Mutating a minibinder against a Flavobacteriales nucleotidyltransferase

Target, a nucleotidyltransferase from Flavobacteriales (possibly one domain of it): MELDIRYKQRFANYTKALEQLKKALYYFEENAKNEKNDFLEIIGISVIKSFEFSFELAWNLMKDYATYQGITNVAGSRDAIREAFAMGLINEKNQMIWREMIISRNQSSHTYNQSTATDILKKIKEDYLFAFQDFEEKMKPLSQ

Starting minibinder, 64 residues: QNLKLIILFLAVFAVFDKPDISDDVVSEALDAFDYPLDQMQKEIKKERGFDDDDEEKKKKKKRR

Structure prediction before any mutation:
């Protein structure tokens, strides 16, 4: 509601979304070891959807915090990520990873293509979850 | 049944597709997401021949 409360409420939801992404990914990896699993595709969809939601919450949190700092005209995720990097909220090692997320997010909107889904799931496991967690740690002291 | 679990997933995800969703509604939808996910994992473990209660007890013992 108030400007300085807005990003803190967003952070709380971001933290919840990350816990759900971690759980869904853990279940997906556990079940991917089995050759026969009727639920694997559905669990995979839940991971991708949890990624989408976590990404939307992340860049909107970046936007809300930028507004709190007096930065205006953040139009979308690319602008929000750029400003978050400039404010030191994104580690340099993750800068290109966050840009890759923009591509994956756009792809996930158009896909139930298994090849695209498999590629995105790999990137979530290998790169994206860690980038989300690093951002969470940067925001945690600012959201207390 | 699998169909019921799929319907629960779709219901939760439909909430997230709404524009201008409030933070309170987002929080409630996130809390609701756990149930269908946990139930699906339990059904898979039954298919593999594991008892969910025994597995939870083993995890708690390992924490000691």
């Amino acid at each position: 509601m108030e400007l300085d409360i807005r990003y803190k409420q967003r952070f709380a939801n971001y933290t919840k979304a990350l816990e759900q992404l971690k759980k869904a990914l853990y279940y997906f990896e556990e079940n991917a070891k089995n050759e026969k699993n009727d639920f694997l595709e559905i669990i995979g969809i839940s991971v991708i959807k949890s990624f989408e939601f976590s990404f939307e919450l992340a860049w909107n949190l970046m936007k809300d915090y930028a507004t709190y700092q007096g930065i205006t005209n953040v139009a979308g995720s690319r602008d929000a990520i750029r400003e978050a990097f400039a404010m030191g909220l994104i580690n340099e090692k993750n800068q290109m990873i966050w840009r890759e997320m923009i591509i994956s997010r756009n792809q996930s909107s158009h896909t139930y293509n298994q090849s695209t889904a498999t590629d995105i799931l790999k990137k979530i496991k290998e790169d994206y979850l860690f980038a989300f967690q690093d951002f969470e740690e940067k925001m945690k002291p600012l959201s207390q | 049944q699998n169909l019921k679990l799929i319907i629960l997933f779709l219901a939760v995800f439909a909430v997230f597709d709404k524009p201008d969703i409030s933070d309170d509604v987002v929080s409630e939808a996130l809390d609701a997401f756990d149930y269908p996910l946990d139930q699906m994992q339990k059904e898979i473990k039954k298919e593999r021949g594991f008892d969910d209660d025994d597995e939870e007890k083993k995890k708690k013992k390992k924490r000691r």

The site on the target is mostly helical. It offers nonpolar surface at Ala24, Phe39, Ile42, Ile43, Ile45 and Phe53, positive charges at Arg6, Lys16, Lys23 and Lys49, and hydrogen-bonding groups such as Asn13, Gln20, Tyr27 and Asn31.

Every structure, and every gain or loss in binding, comes from computation and has not been checked by experiment. Each mutant is built on and compared with the template, the best design so far. We begin from the starting sequence, which cannot be placed reliably on the target.

1. Asn2Phe and Phe16Met, both in the binder's first helix, give a mutant that is predicted to bind more tightly. A defined complex appears, with binder Phe2 against target Phe39 and binder Met16 against target Phe53. An aromatic ring and a flexible methionine are both good partners for phenylalanine, but their contributions cannot be separated here. This mutant becomes the template.

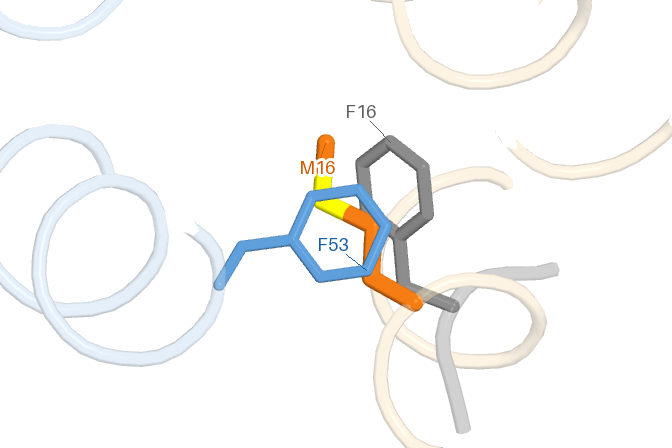
Phe16Met beside target Phe53, with the old side chain in gray, the new one in orange and the target in blue. Only one of the repeated predictions is pictured each time, with dashes for its possible hydrogen bonds; the text goes by what most predictions agree on, which may be fewer bonds.

2. Asp54Leu, in the third helix, leaves predicted binding about the same. Neither side chain makes lasting contact with the target, so the leucine has no evident partner there. Binder Met40 loses its contact with target Ile43 at no apparent cost. The template is unchanged.

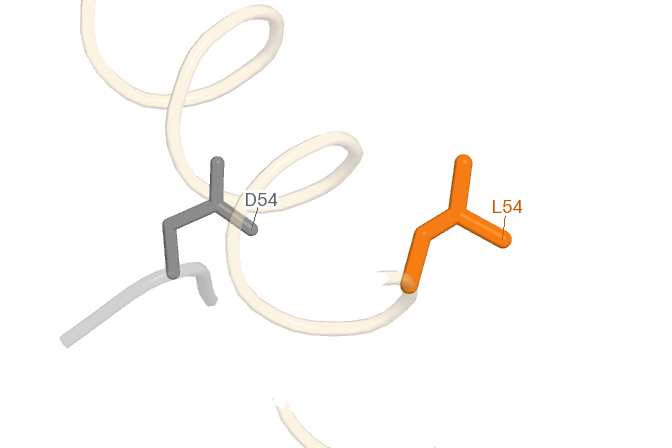
Asp54Leu, with the old binder overlaid on the new pose and no target residue near enough to draw.

3. With Ile44Thr, in the second helix, predicted binding is much weaker. The isoleucine rests against target Asn31, Phe39 and Ile43, whereas the mutant has no reliable placement. Threonine is smaller and more polar, and probably covers this largely hydrophobic patch poorly. The binder keeps Ile44.

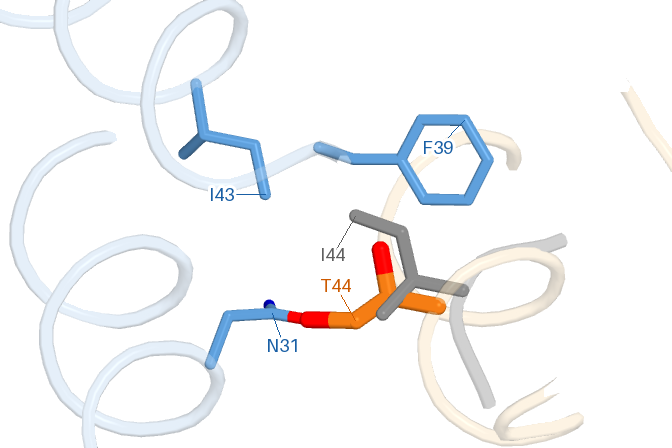
Ile44Thr with target Asn31, Phe39 and Ile43.

4. The predicted effect of Lys58Phe is neutral. This third-helix position has no persistent target contact as either lysine or phenylalanine, which may be why so large a chemical change matters so little. The mutation is not kept.

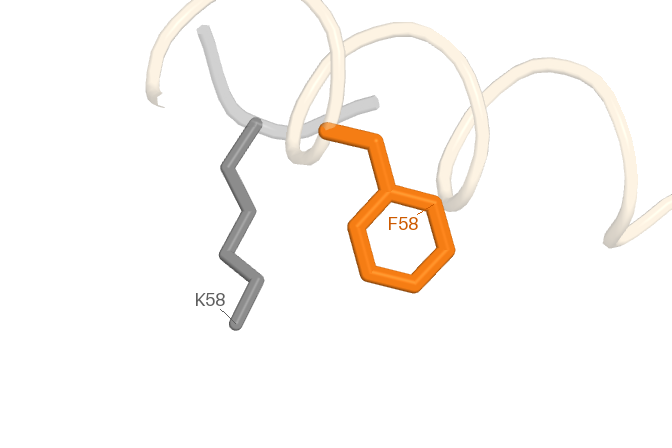
Lys58Phe, with the old binder superposed on the new pose and no target residue within drawing range.

5. Phe9Leu, Asp34Gly and Phe50Tyr together have a positive predicted effect. In the first helix, binder Phe9 lay against target Ser46, while Leu9 only grazes target Ile42 and Ser46. In the second, binder Asp34 gives up a salt bridge to target Lys23, and the glycine just brushes target Gln20 and Lys23. Binder position 50, in a loop, has no lasting contact either way. Packing is also lost between binder Leu30 and target Gln20, and between binder Met40 and target Ile43. These contacts do not explain the gain, but all three mutations enter the template.

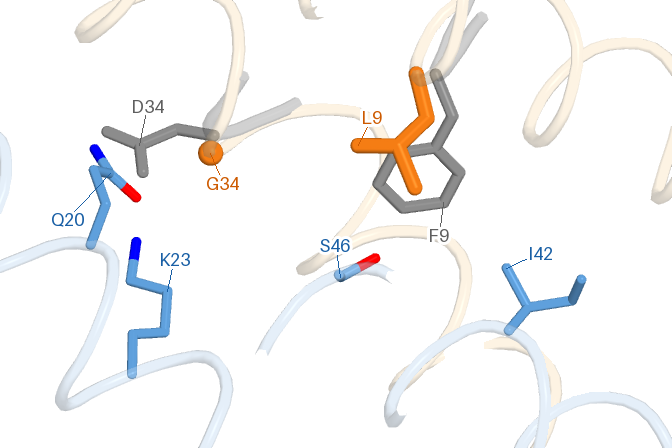
Asp34Gly and Phe9Leu with target Gln20, Lys23, Ile42 and Ser46.

6. The mutant carrying Asp17Gly, Asp38Ser and Gln41Lys is predicted to bind much more weakly. In the template, first-helix Asp17 forms a salt bridge with target Lys49. On the second helix, binder Asp38 pairs with target Lys23 and hydrogen-bonds to target Tyr27, while binder Gln41 lies on that tyrosine and hydrogen-bonds to target Glu30 and Asn31. The mutant has no dependable pose. Removing two acids and adding a base plausibly suits a lysine-rich site badly, although no single mutation can be blamed. None is kept.

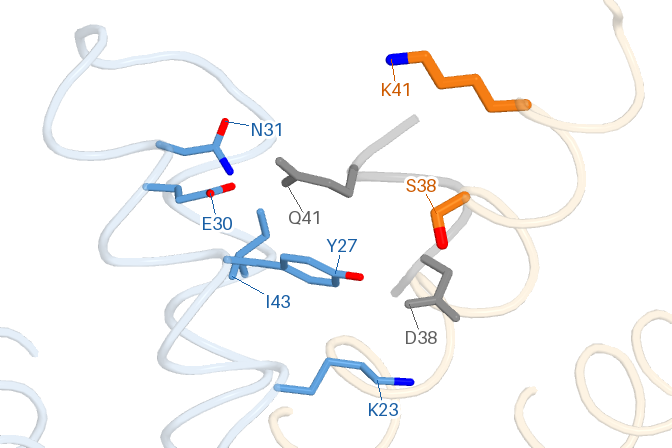
Gln41Lys and Asp38Ser, with the mutant overlaid on the earlier pose, near target Lys23, Tyr27, Glu30 and Asn31.

7. Leu37Ile, in the second helix, makes predicted binding stronger. Leucine touches target Ala24 and Tyr27; isoleucine keeps both and adds target Lys23 and Ile43. Binder Leu9 now settles on target Ile42, and binder Gln41 gains target Phe39 while losing its hydrogen bond to target Glu30. The two side chains are isomers, so the benefit probably comes from shape, with branching nearer the backbone fitting better. Ile37 joins the template.

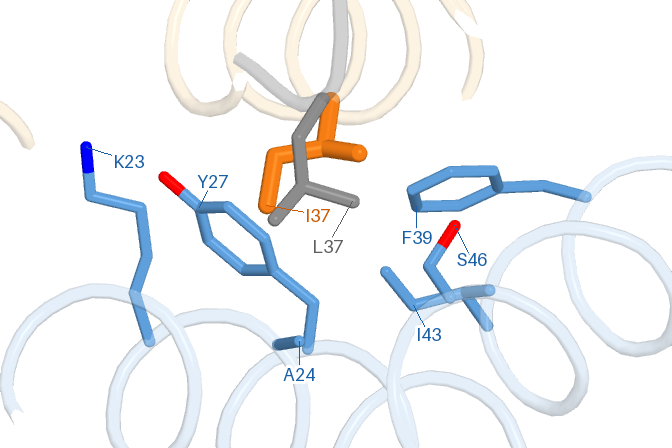
Leu37Ile among target Lys23, Ala24, Tyr27 and Ile43.

8. Ile6Arg has a strongly negative predicted effect. The first-helix isoleucine sits against target Ile42, and with arginine the complex is no longer well defined. A long, charged side chain is probably a poor partner for that hydrocarbon surface. The template stands.

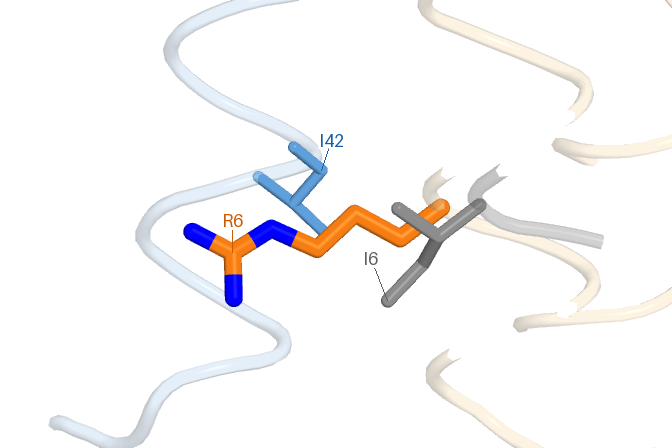
Ile6Arg beside target Ile42.

9. Combining Leu9Val, Gln41Asn and Lys59His makes predicted binding far weaker. In the template, Leu9 contacts target Ile42, and binder Gln41 lies against target Tyr27 and Phe39 and hydrogen-bonds to target Asn31. Binder Lys59, in the third helix, has no regular partner. The mutant cannot be placed with confidence. Valine and asparagine are each a carbon shorter than the residues they replace and may fall short of the target, though neither is tested alone. All three are discarded.

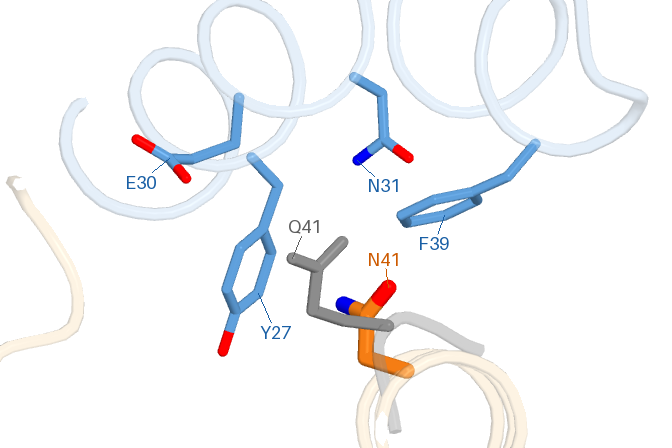
Gln41Asn, with the mutant overlaid on the earlier pose, near target Tyr27, Glu30, Asn31 and Phe39.

10. With Leu9Tyr and Phe13Leu, both in the first helix, the binder is predicted to bind far more weakly. Beforehand, binder Leu9 meets target Ile42 and binder Phe13 spans target Ile45, Ser46 and Lys49; afterwards, no trustworthy pose emerges. Tyrosine may crowd its position, leucine may cover less than the ring did, or both. Neither is carried forward.

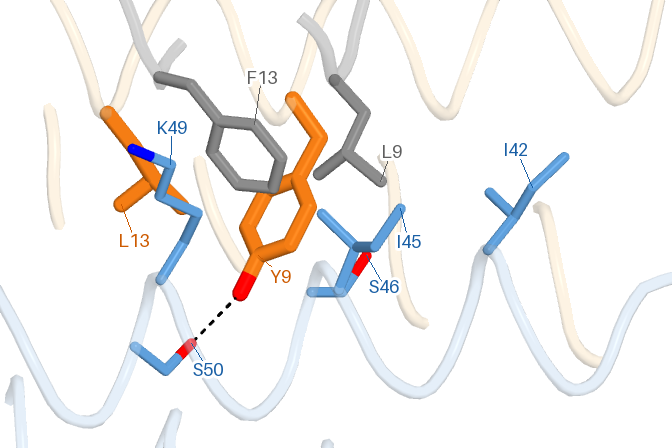
Phe13Leu and Leu9Tyr with target Ile42, Ile45, Ser46, Lys49 and Ser50.

11. Lys62Leu makes essentially no difference to predicted binding. Near the end of the third helix, neither residue engages the target consistently, so the added hydrophobicity presumably goes unused. The template keeps its lysine.

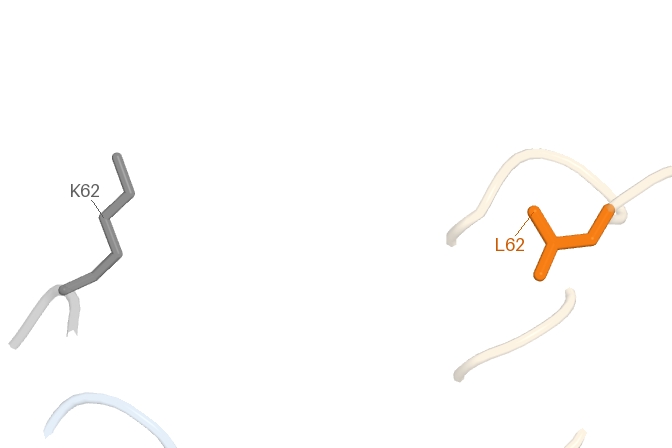
Lys62Leu, with the old binder overlaid on the new pose and no target residue close enough to show.

12. For Ser27Tyr, in the second helix, the predicted effect is large and negative. The serine hydrogen-bonds to target Lys16, while the tyrosine mutant lacks a reliable binding mode. Tyrosine also has a hydroxyl, but carries it beyond a bulky ring, probably too far out to preserve that bond. Serine stays.

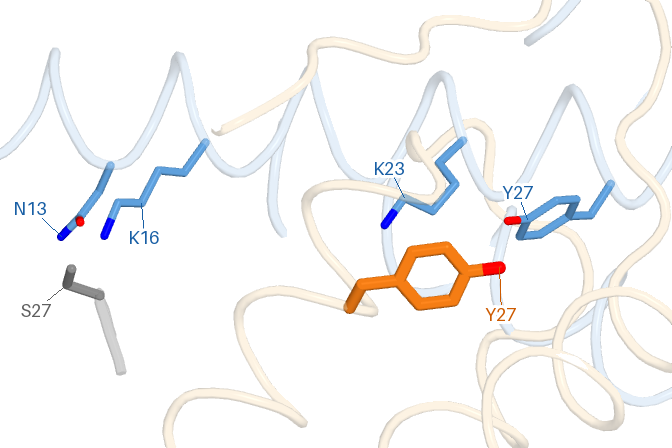
Ser27Tyr, with the mutant superposed on the earlier pose, near target Asn13, Lys16, Lys23 and Tyr27.

13. The Val26Ala mutant is predicted to bind more tightly. Valine at this second-helix position touches target Asn13, whereas alanine meets target Phe53, as binder loop residue Ile21 now does too. The smaller side chain may let this part of the binder close in on the aromatic ring. This mutant becomes the template.

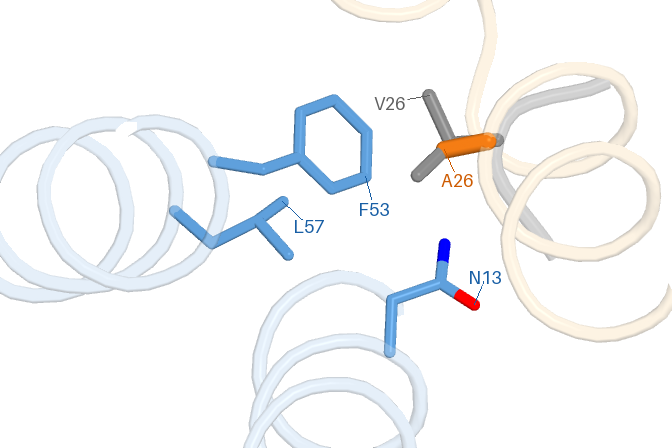
Val26Ala with target Asn13, Phe53 and Leu57.

14. Predicted binding is much weaker after Phe33Ile. From the second helix, the phenylalanine reaches target Gln20, Ala24, Ser46 and Ser50, of which isoleucine retains only Gln20. Both residues are hydrophobic, so the ring's length and flat shape seem to be what matters. The binder keeps Phe33.

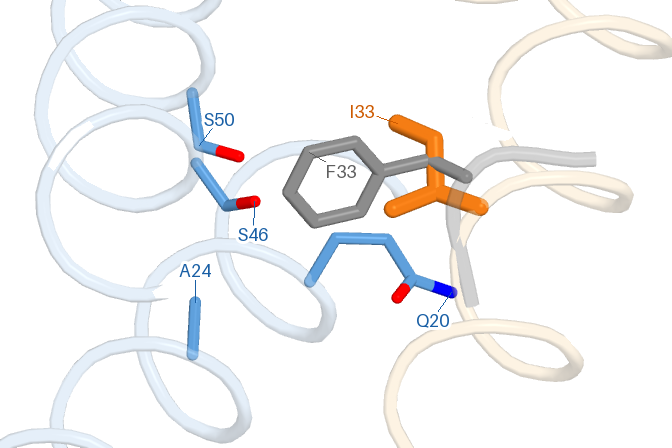
Phe33Ile with target Gln20, Ala24, Ser46 and Ser50.

15. Arg48Tyr, late in the second helix, has a negative predicted effect. Arginine lies against target Asn34, and tyrosine shifts to target Asn37 and Phe39. Binder Ile44 gains target Asn31, but binder Leu9, Phe33 and Ile37 lose target Ile42, Ser50 and Lys23, respectively. The new local packing may come at the expense of fit elsewhere. The template is unchanged.

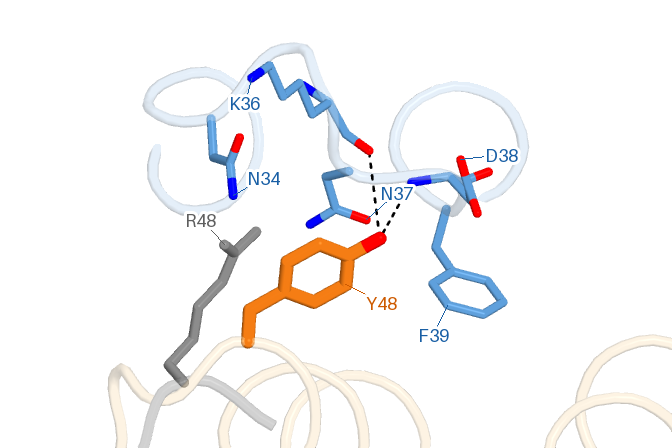
Arg48Tyr with target Asn34, Lys36, Asn37, Asp38 and Phe39.

16. Ile37Gln gives far weaker predicted binding. Glutamine still touches target Lys23, Ala24 and Tyr27 and adds a hydrogen bond to target Gln20, but loses target Ile43. Binder Leu9, Phe33 and Met40 also part from target Ile42, Ala24 and Phe39, respectively. The hydrogen bond apparently cannot repay the lost nonpolar packing, and isoleucine stays.

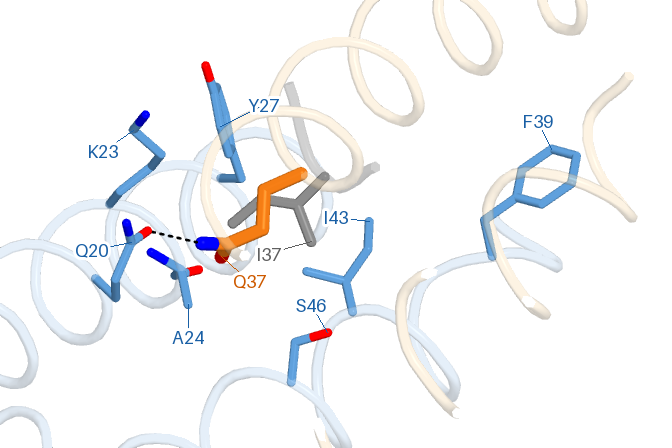
Ile37Gln among target Gln20, Lys23, Ala24, Tyr27 and Ile43.

The best design is mutant 13, which carries Asn2Phe, Phe9Leu, Phe16Met, Val26Ala, Asp34Gly, Leu37Ile and Phe50Tyr. It has a confidently modelled interface and is predicted to bind far more tightly than the start.

Final sequence: QFLKLIILLLAVFAVMDKPDISDDVASEALDAFGYPIDQMQKEIKKERGYDDDDEEKKKKKKRR

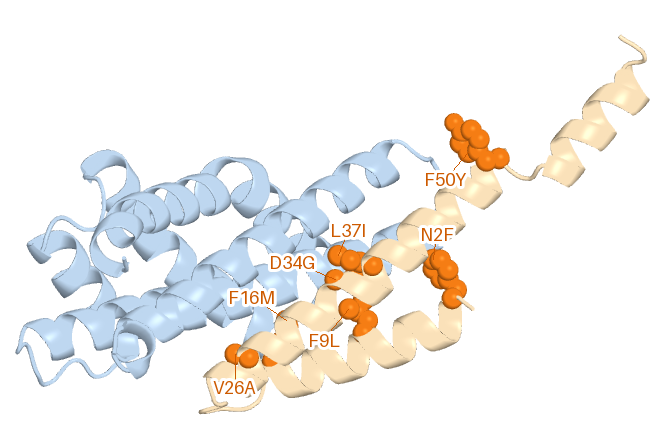
The final complex, with the target in pale blue, the binder in pale orange and side chains that differ from the start as orange spheres.

For this target, the predictions favor a closely fitted hydrophobic face on the binder's first two helices. Single mutations give the clearest preferences: isoleucine at binder positions 6, 37 and 44, phenylalanine at 33 and a small alanine at 26. Binder Phe2, Leu9, Phe13 and Met16 extend this face, though they are changed only in combinations, and binder Ile21, Leu30 and Met40 contribute modelled contacts that no mutation tests.

Around that face, the predictions favor acids opposite the target's bases: binder Asp17, Asp23, Asp31 and Asp38 pair with target Lys49, Arg6, Lys16 and Lys23, respectively, although none is tested alone. They also favor keeping the hydrogen bonds of binder Ser27 and Gln41, and arginine over tyrosine at 48. They disfavor polar or charged residues in place of the interface isoleucines, a bulky ring at 27 and loss of the ring at 33. Hydrophobic substitutions at 54, 58 and 62 in the third helix bring no predicted gain.